# Antibody loop replacements against a DUF7079 protein

The target was a DUF7079 domain-containing protein from Pseudomonadaceae.

Target sequence (residues cited without a prefix): MNDPARESVWLALSELWLDTELDEGGRAAIAGILSISGFSVDELDAIYRLEVAPVVWSNTWVTAGVWDGFDPDWLFEACRRNQQRRHSLWHRGRCRLLRRAMTAAVEKDWRKIRAQL

Starting Fv (heavy chain H: and light chain L:, each numbered sequentially): VH: EVQLVESGGGLVQPGGSLRLSCAASGFKLIYYDMNWVRQAPGKGLEWVGEILNLARGGTTHYAESVKGRFTISRDDSKNSLYLQMNSLKTEDTAVYYCARLQNPKPPSPYDGLSLDPWGQGTTVTVSS VL: DIVMTQTPLSLSVTPGQPASISCKSSQSFDNINKKPKINWVLQKPGQSPQRLIYEVSKRASGVPDRFSGSGSGTDFTLKISRVEAEDVGVYYCMQLLSLYTFGQGTKLEIK

Backbone model:
């Protein structure tokens, strides 16, 4: 039922959308988790775009966003719902349409993390 | 459901060592920042240290009063948190609690943290 | 380290009357982060500490609405509008910004 490797990836990726700045140590910690997950870089990018970003992206658009971390159980339930619908044309279309709104604020850090994979 | 149970307390002489354990149930410990807090007899609460969650590399931080003497670790396979206490002093005599850092659930407009749950505590007595 | 100072350290209250506990930090939270990371914790006699208030003013699940928190900058307050017998215990404020620290505690007793 639960996929620990995917849950670890969801938690690590969600750090990108916290209302704080990542330093090199923080990016390295995320990259370390992603590197041992068993997912390809392309699949990690898909999880980032389709599963995590749609859950947490609004955190970068509010004045007082979460900055210490999202509740793991809440995060995993929400990301799991997106995983179940990741092949839906509606879901993929919405994520494509809103891609900049969902990811623009965090894409620089994501590129730096991805470069370490 | 969500529980923390400490163990490993006891009587030890000054300069000695002791290892405390904290068993977690109802959640995966590795996904949460975990804390040790102590309470000397008749005194208030004192934060001892923390170990950060998996996404933050399991980094540890300690109160100045214990830095260099205490080490926090965890074992993911046993879902357990540990406090290794070395070079114990009489002022380390306390009830030791483990506590989980609870993150807020969106869509809360506040970025708030709290310690929940707390364990029942385990007593460490450092006496000659 | 951020020092949290509570006043009073002891409080004796007639049931049904209000109570107020002050907590003052050695550093202002306004410039450090966007939201103060101030909690209140209650330790009832013979029990482990339990969460009461987080994020300055947000009540934990199951906490009666007679408890309220407020404050900003360096000054934070916990109020109980009508003290009941079950409210006896030691109240701690704490900060979760850096290397968490607690106030000294305020013992609440019933007259």
């Amino acid at each position: 039922m639960n996929d620990p490797a995917r849950e670890s990836v969801w938690l690590a990726l969600s750090e990108l959308w916290l209302d704080t700045e990542l330093d090199e140590g923080g990016r390295a910690a995320i990259a370390g988790i992603l590197s041992i997950s068993g997912f390809s870089v392309d699949e990690l990018d898909a999880i980032y775009r389709l599963e995590v970003a749609p859950v947490v992206w609004s955190n970068t658009w509010v004045t007082a966003g979460v900055w210490d971390g999202f509740d793991p159980d809440w995060l995993f339930e929400a990301c799991r719902r997106n995983q179940q619908r990741r092949h839906s044309l509606w879901h993929r279309g919405r994520c494509r349409l809103l891609r900049r709104a969902m990811t623009a604020a965090v894409e620089k850090d994501w590129r730096k993390i991805r470069a370490q994979l | 459901e969500v529980q923390l149970v400490e163990s490993g307390g006891g009587l030890v002489q000054p300069g000695g060592s002791l290892r405390l354990s904290c068993a977690a149930s109802g959640f995966k410990l590795i996904y949460y920042d975990m804390n040790w807090v102590r309470q000397a007899p008749g005194k208030g609460l004192e934060w001892v240290g923390e170990i950060l969650n998996l996404a933050r590399g399991g980094t540890t931080h300690y109160a100045e009063s214990v830095k260099g003497r205490f080490t926090i670790s965890r074992d993911d396979s046993k879902n357990s948190l540990y406090l290794q206490m070395n070079s114990l002093k009489t002022e380390d005599t306390a009830v030791y609690y483990c506590a989980r850092l609870q993150n807020p659930k969106p869509p809360s407009p506040y970025d708030g943290l709290s310690l929940d749950p707390w364990g029942q505590g385990t007593t460490v007595t450092v006496s000659s | 380290d951020i020092v949290m100072t509570q006043t009073p350290l002891s409080l004796s209250v007639t049931p049904g009357q209000p109570a107020s506990i002050s907590c003052k930090s050695s550093q202002s939270f306004d410039n450090i982060n966007k939201k103060p990371k101030i909690n209140w914790v209650l330790q009832k006699p013979g029990q482990s500490p339990q969460r009461l208030i987080y994020e300055v003013s947000k009540r934990a699940s199951g906490v009666p609405d007679r408890f309220s928190g407020s404050g900003s900058g360096t000054d934070f307050t916990l109020k109980i509008s009508r003290v009941e017998a079950e409210d006896v215990g030691v109240y701690y404020c704490m900060q979760l910004l850096s290397l968490y620290t607690f106030g000294q505690g305020t013992k609440l007793e019933i007259k």

Every binding verdict and structure here was computed rather than measured.

## CDR-H3 and the loop around D68

The first mutant combined H:P104H, H:P106M and H:D111I, which were predicted to reduce affinity sharply. In the starting design, H:P106 rested against F70 and W74, H:P104 grazed the target loop, and H:D111 sat near the like-charged D68. Removing that acid might have eased repulsion, but losing the prolines may have loosened CDR-H3. No reliable pose emerged to test either idea. The start remained the reference, meaning the best design so far.

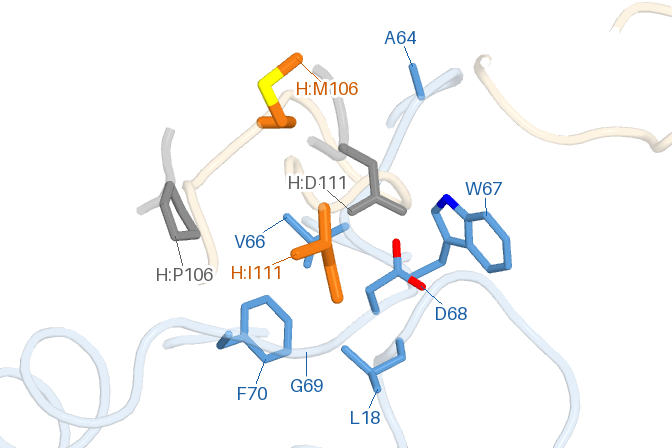
H:D111I and H:P106M are overlaid on the reference pose near V66, W67, D68 and F70, with old side chains gray, new ones orange and target residues blue. Here and below, any dashes link polar atoms that lie close in one sampled model; the text follows the consensus of the predictions, so the two can differ.

Next, H:N103F and H:L113I were examined, and modelled binding improved. H:N103 had hydrogen-bonded to the backbone of D68 and G69. The phenylalanine gave up those bonds and lay along the whole stretch from D68 to P72, while H:I113 kept the leucine's contact with D68. A broad ring may have suited this surface better than a small amide, although neither replacement was tested alone. Both were carried into the new reference.

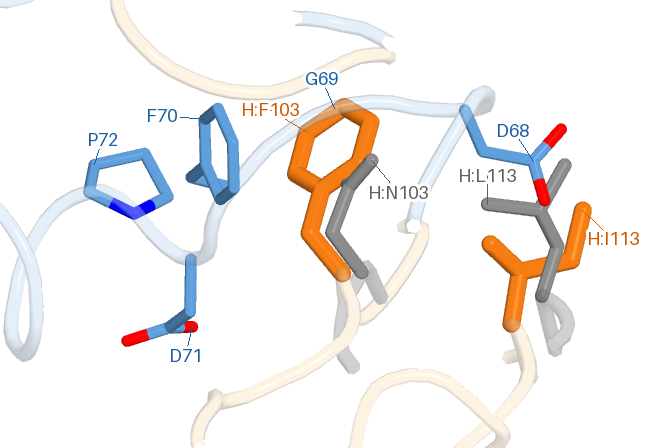
H:N103F and H:L113I are shown beside target residues D68 through P72.

## CDR-L1 and CDR-H3 near T63 to W67

For H:G112L with L:I32P, the affinity prediction came back about level. Neither original residue held a steady target contact. The new leucine found none either, and the proline only brushed T63 and A64. Elsewhere, H:D111 gained packing against V66 and W67 and a hydrogen bond to the W67 backbone, while H:F103 lost P72. These shifts may have offset each other, and the reference was kept.

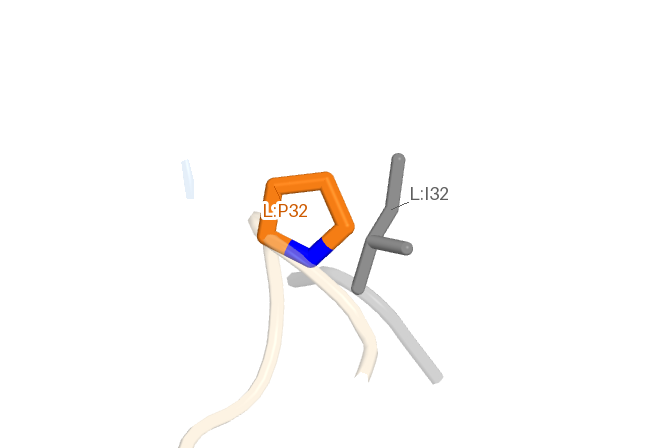
L:I32P is shown with no target residue near enough to draw.

Given H:K28F and L:N33I, the next mutant was expected to bind far less well than the reference. H:K28, in CDR-H1, had only skimmed P4, whereas L:N33 had nestled against T63 and A64. Both replacements exchanged a polar side chain for a hydrophobic one, but the complex was too uncertain to show which mattered.

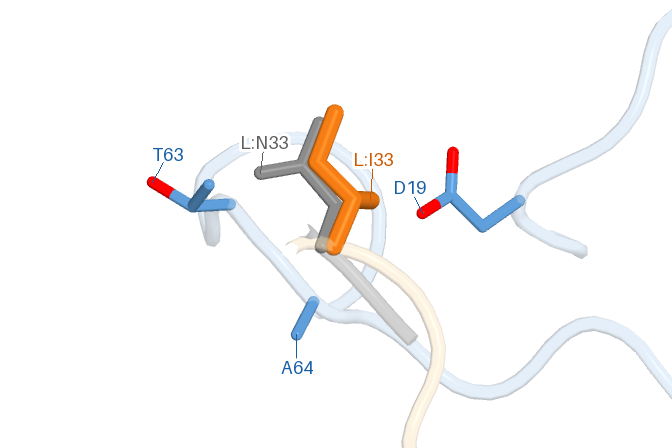
L:N33I is shown with target residues D19, T63 and A64.

The replacements H:P104S, H:P106F and H:P109I greatly reduced predicted affinity. The serine preserved the packing on V66 and the backbone hydrogen bond with D71. H:F106 kept F70 and W74, reached S58 and N59, and added a hydrogen bond from its backbone to W74. H:I109 lost only the proline's faint touch on A64 to V66. The contacts therefore did not explain the drop. Since proline restricts backbone motion, one possibility was that CDR-H3 became harder to hold in its binding shape.

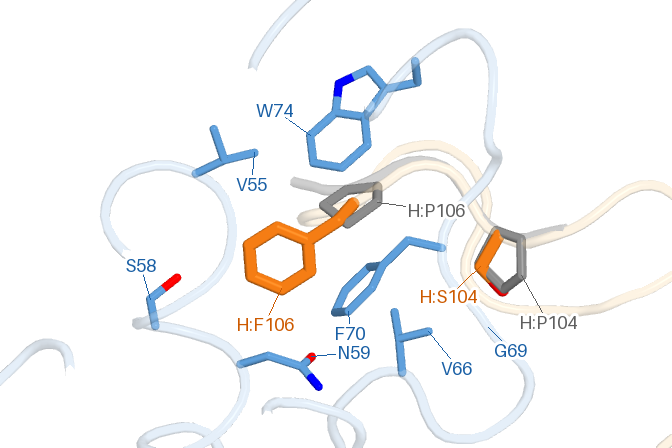
H:P106F and H:P104S are shown among target residues including S58, N59, V66, F70 and W74.

L:N33M was then examined alone, and computed binding was much diminished. The asparagine's packing against T63 and A64 disappeared, leaving the methionine just grazing W67. This time the loss could be assigned to one position. Together with the earlier isoleucine mutant, it suggested that a compact polar side chain fitted here better than a hydrophobic one.

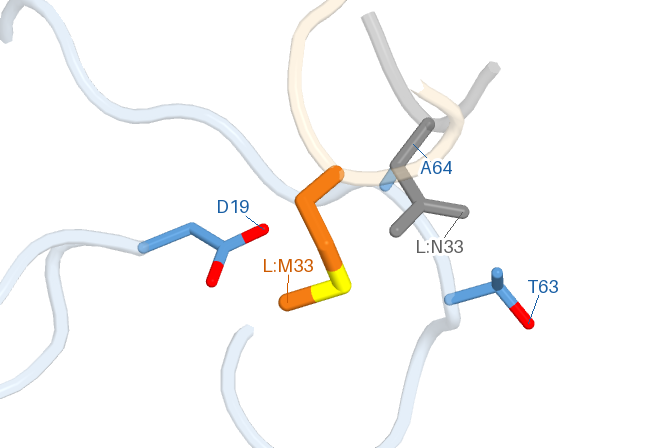
L:N33M is shown near target residues D19, T63 and A64.

## CDR-H1, CDR-H2 and the target helices

With H:Y31F, H:Y32K and H:Y110K, binding was expected to fall far short of the reference. H:Y31 had hydrogen-bonded to E7 and set its ring against E7, L11, P72 and F76. H:Y32 had leaned on P72, while H:Y110, in CDR-H3, hardly reached A64. The lysines added charge at the expense of flat aromatic surface, but without a dependable pose the effects could not be separated.

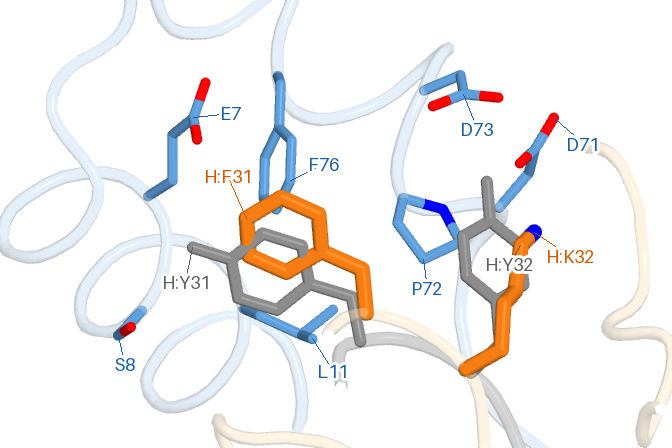
H:Y31F and H:Y32K are shown with target residues including E7, L11, P72, D73 and F76.

The affinity prediction for H:Y31M, H:Y32K and L:K34R was also steeply down, again with no trustworthy pose. L:K34 had formed a salt bridge with D19 and packed against W67, and arginine at least retained its charge. The larger chemical change was the loss of the CDR-H1 rings around P72. H:Y32K was shared with the previous mutant, making it a suspect, though an unproven one.

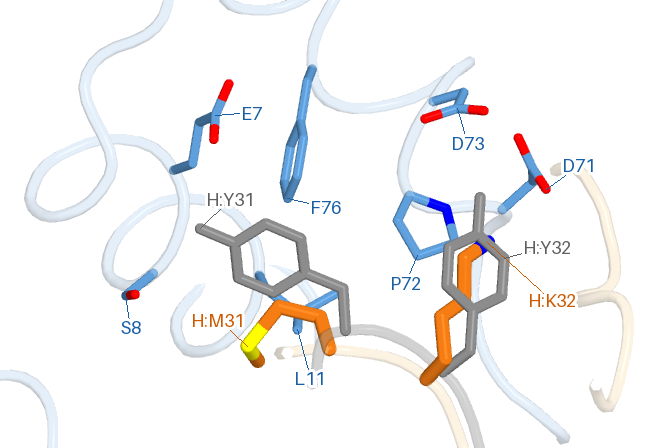
H:Y31M and H:Y32K are overlaid on the reference pose near E7, L11, P72 and F76.

Together, H:L54T, H:K105W and H:P106F were predicted to weaken affinity severely. In the reference, H:L54 of CDR-H2 touched S8, H:K105 lay against D71 and W74, and H:P106 met F70 and W74. Adjacent bulky rings might have crowded W74 or reshaped CDR-H3, but the mutant could not be placed with confidence.

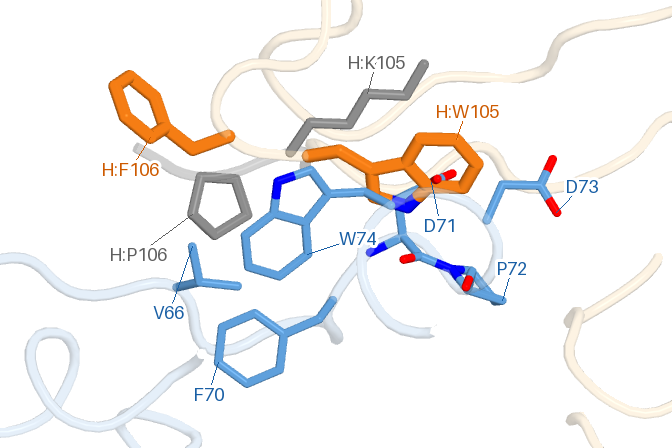
H:P106F and H:K105W are overlaid on the reference pose beside V66 and F70 through W74.

When H:L54F, H:K105G and H:Y110L were examined, modelled binding declined, though less drastically. H:F54 extended the packing from S8 to L11 and I33, and H:L110 stayed as marginal as the tyrosine. Glycine surrendered most of the lysine's contact with D71 and W74, and H:F103 lost P72. The CDR-H3 losses plausibly outweighed any benefit from the added ring.

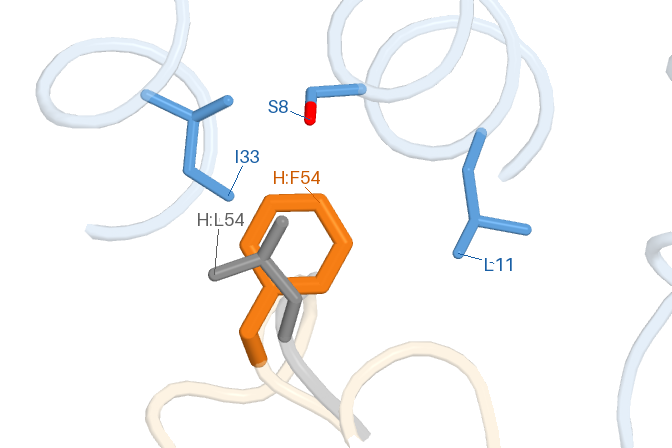
H:L54F is shown with target residues S8, L11 and I33.

For H:Y31K, H:L54T and L:K34N, predicted affinity came out far lower. No convincing pose was found, so only the old contacts offered clues. Lysine put a charge where a ring had covered the nonpolar L11, P72 and F76, threonine shortened the side chain facing S8, and neutral asparagine could not reproduce the D19 salt bridge. Any of these could have contributed.

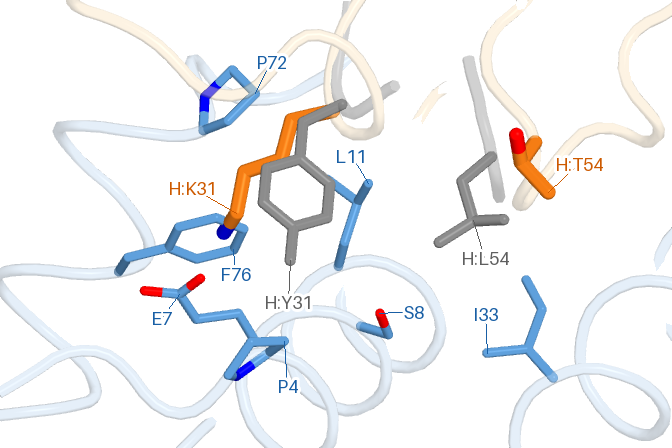
H:Y31K and H:L54T are overlaid on the reference pose near E7, S8, L11, I33, P72 and F76.

Given H:Y31F, H:R56K and L:I32P, the mutant was expected to surpass the reference in binding. H:F31 lost the hydrogen bond to E7 but retained the ring's packing and added S8. H:K56 preserved the arginine's salt bridge with E15 and hydrogen bond to the D68 backbone, while L:P32, like the isoleucine, made no lasting contact. No single replacement could be credited, but the tyrosine hydroxyl appeared dispensable, which pointed toward the accompanying lysines in the earlier H:Y31F mutant. All three replacements joined the reference.

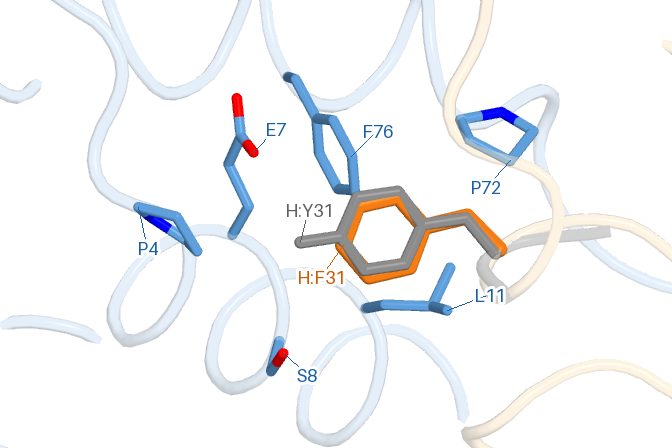
H:Y31F is shown among target residues P4, E7, S8, L11, P72 and F76.

The single replacement H:N53L enhanced predicted affinity and was carried forward. The asparagine had only grazed L11, and the leucine lightly touched L11 and E15. Nearby, H:A55 shifted its packing from L11 to A12 and H:L54 lost S8, while H:Y32 lost a hydrogen bond to D73. These contacts offered no clear explanation, although leucine may have helped CDR-H2 settle differently against the helix.

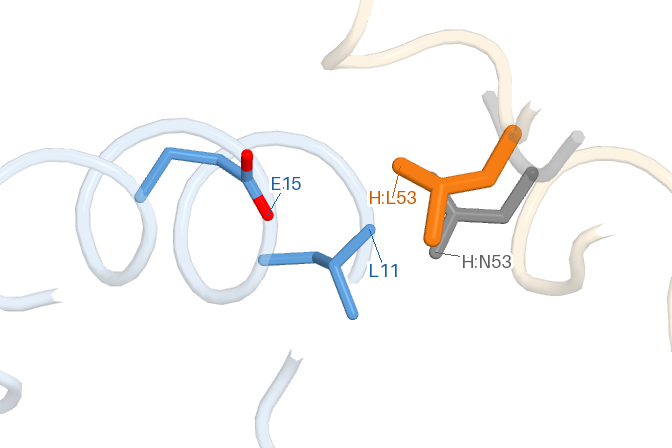
H:N53L is shown beside target residues L11 and E15.

## CDR-H3 along D68 to W74

H:F103V, H:P106N and H:I113E were examined together, and computed binding fell heavily, leaving the reference unchanged. H:F103 had covered D68 to D71, H:P106 had rested on W74, and H:I113 had contacted D68. Valine offered less surface, asparagine freed the backbone, and glutamate probably faced repulsion from D68. With no reliable pose, these remained inferences.

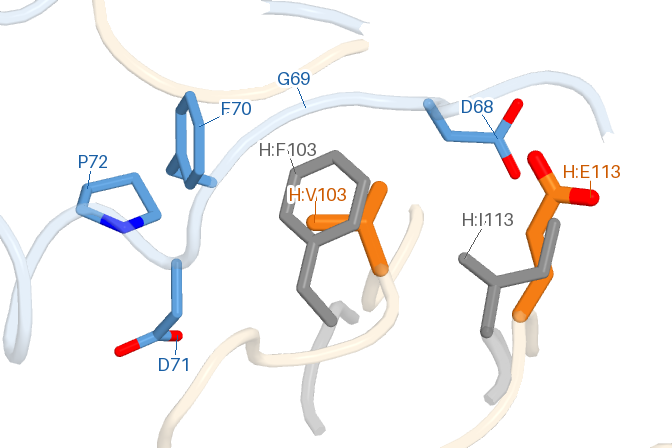
H:F103V and H:I113E are shown with target residues D68 through P72.

## The whole interface

The best design carried H:Y31F, H:N53L, H:R56K, H:N103F, H:L113I and L:I32P, and was predicted to bind far better than the start.

Its sequence was: VH: EVQLVESGGGLVQPGGSLRLSCAASGFKLIFYDMNWVRQAPGKGLEWVGEILLLAKGGTTHYAESVKGRFTISRDDSKNSLYLQMNSLKTEDTAVYYCARLQFPKPPSPYDGISLDPWGQGTTVTVSS VL: DIVMTQTPLSLSVTPGQPASISCKSSQSFDNPNKKPKINWVLQKPGQSPQRLIYEVSKRASGVPDRFSGSGSGTDFTLKISRVEAEDVGVYYCMQLLSLYTFGQGTKLEIK

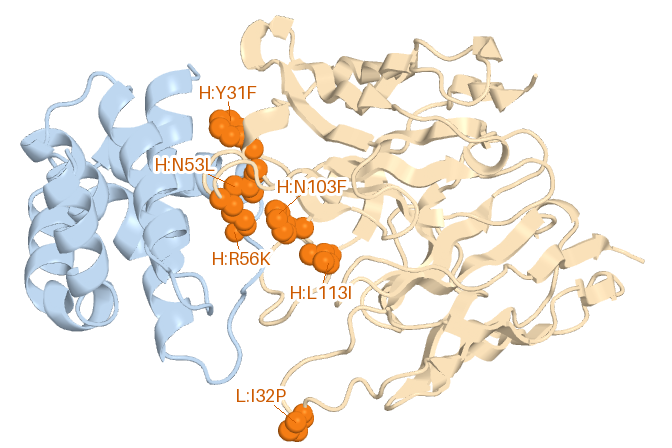
The final complex is shown with the target pale blue, the binder pale orange and side chains that differ from the start as orange spheres.

The predictions favored aromatic rings at H:31, against L11, P72 and F76, at H:32, against P72, and at H:103, along D68 to D71. They also favored leucine at H:53 and a compact polar asparagine at L:33, the only preferences isolated by single replacements. The best model kept an aliphatic side chain at H:113, a hydrogen bond from H:Q102 to D71, and positive charges pairing H:K56 with E15 and L:K37 with D68.

The changes to avoid were hydrophobic residues at L:33 and, on evidence from combined replacements only, lysines in place of the CDR-H1 rings, an acid at H:113 and loss of CDR-H3 prolines, especially H:P106 beside W74. Extra contacts alone did not ensure better predicted binding.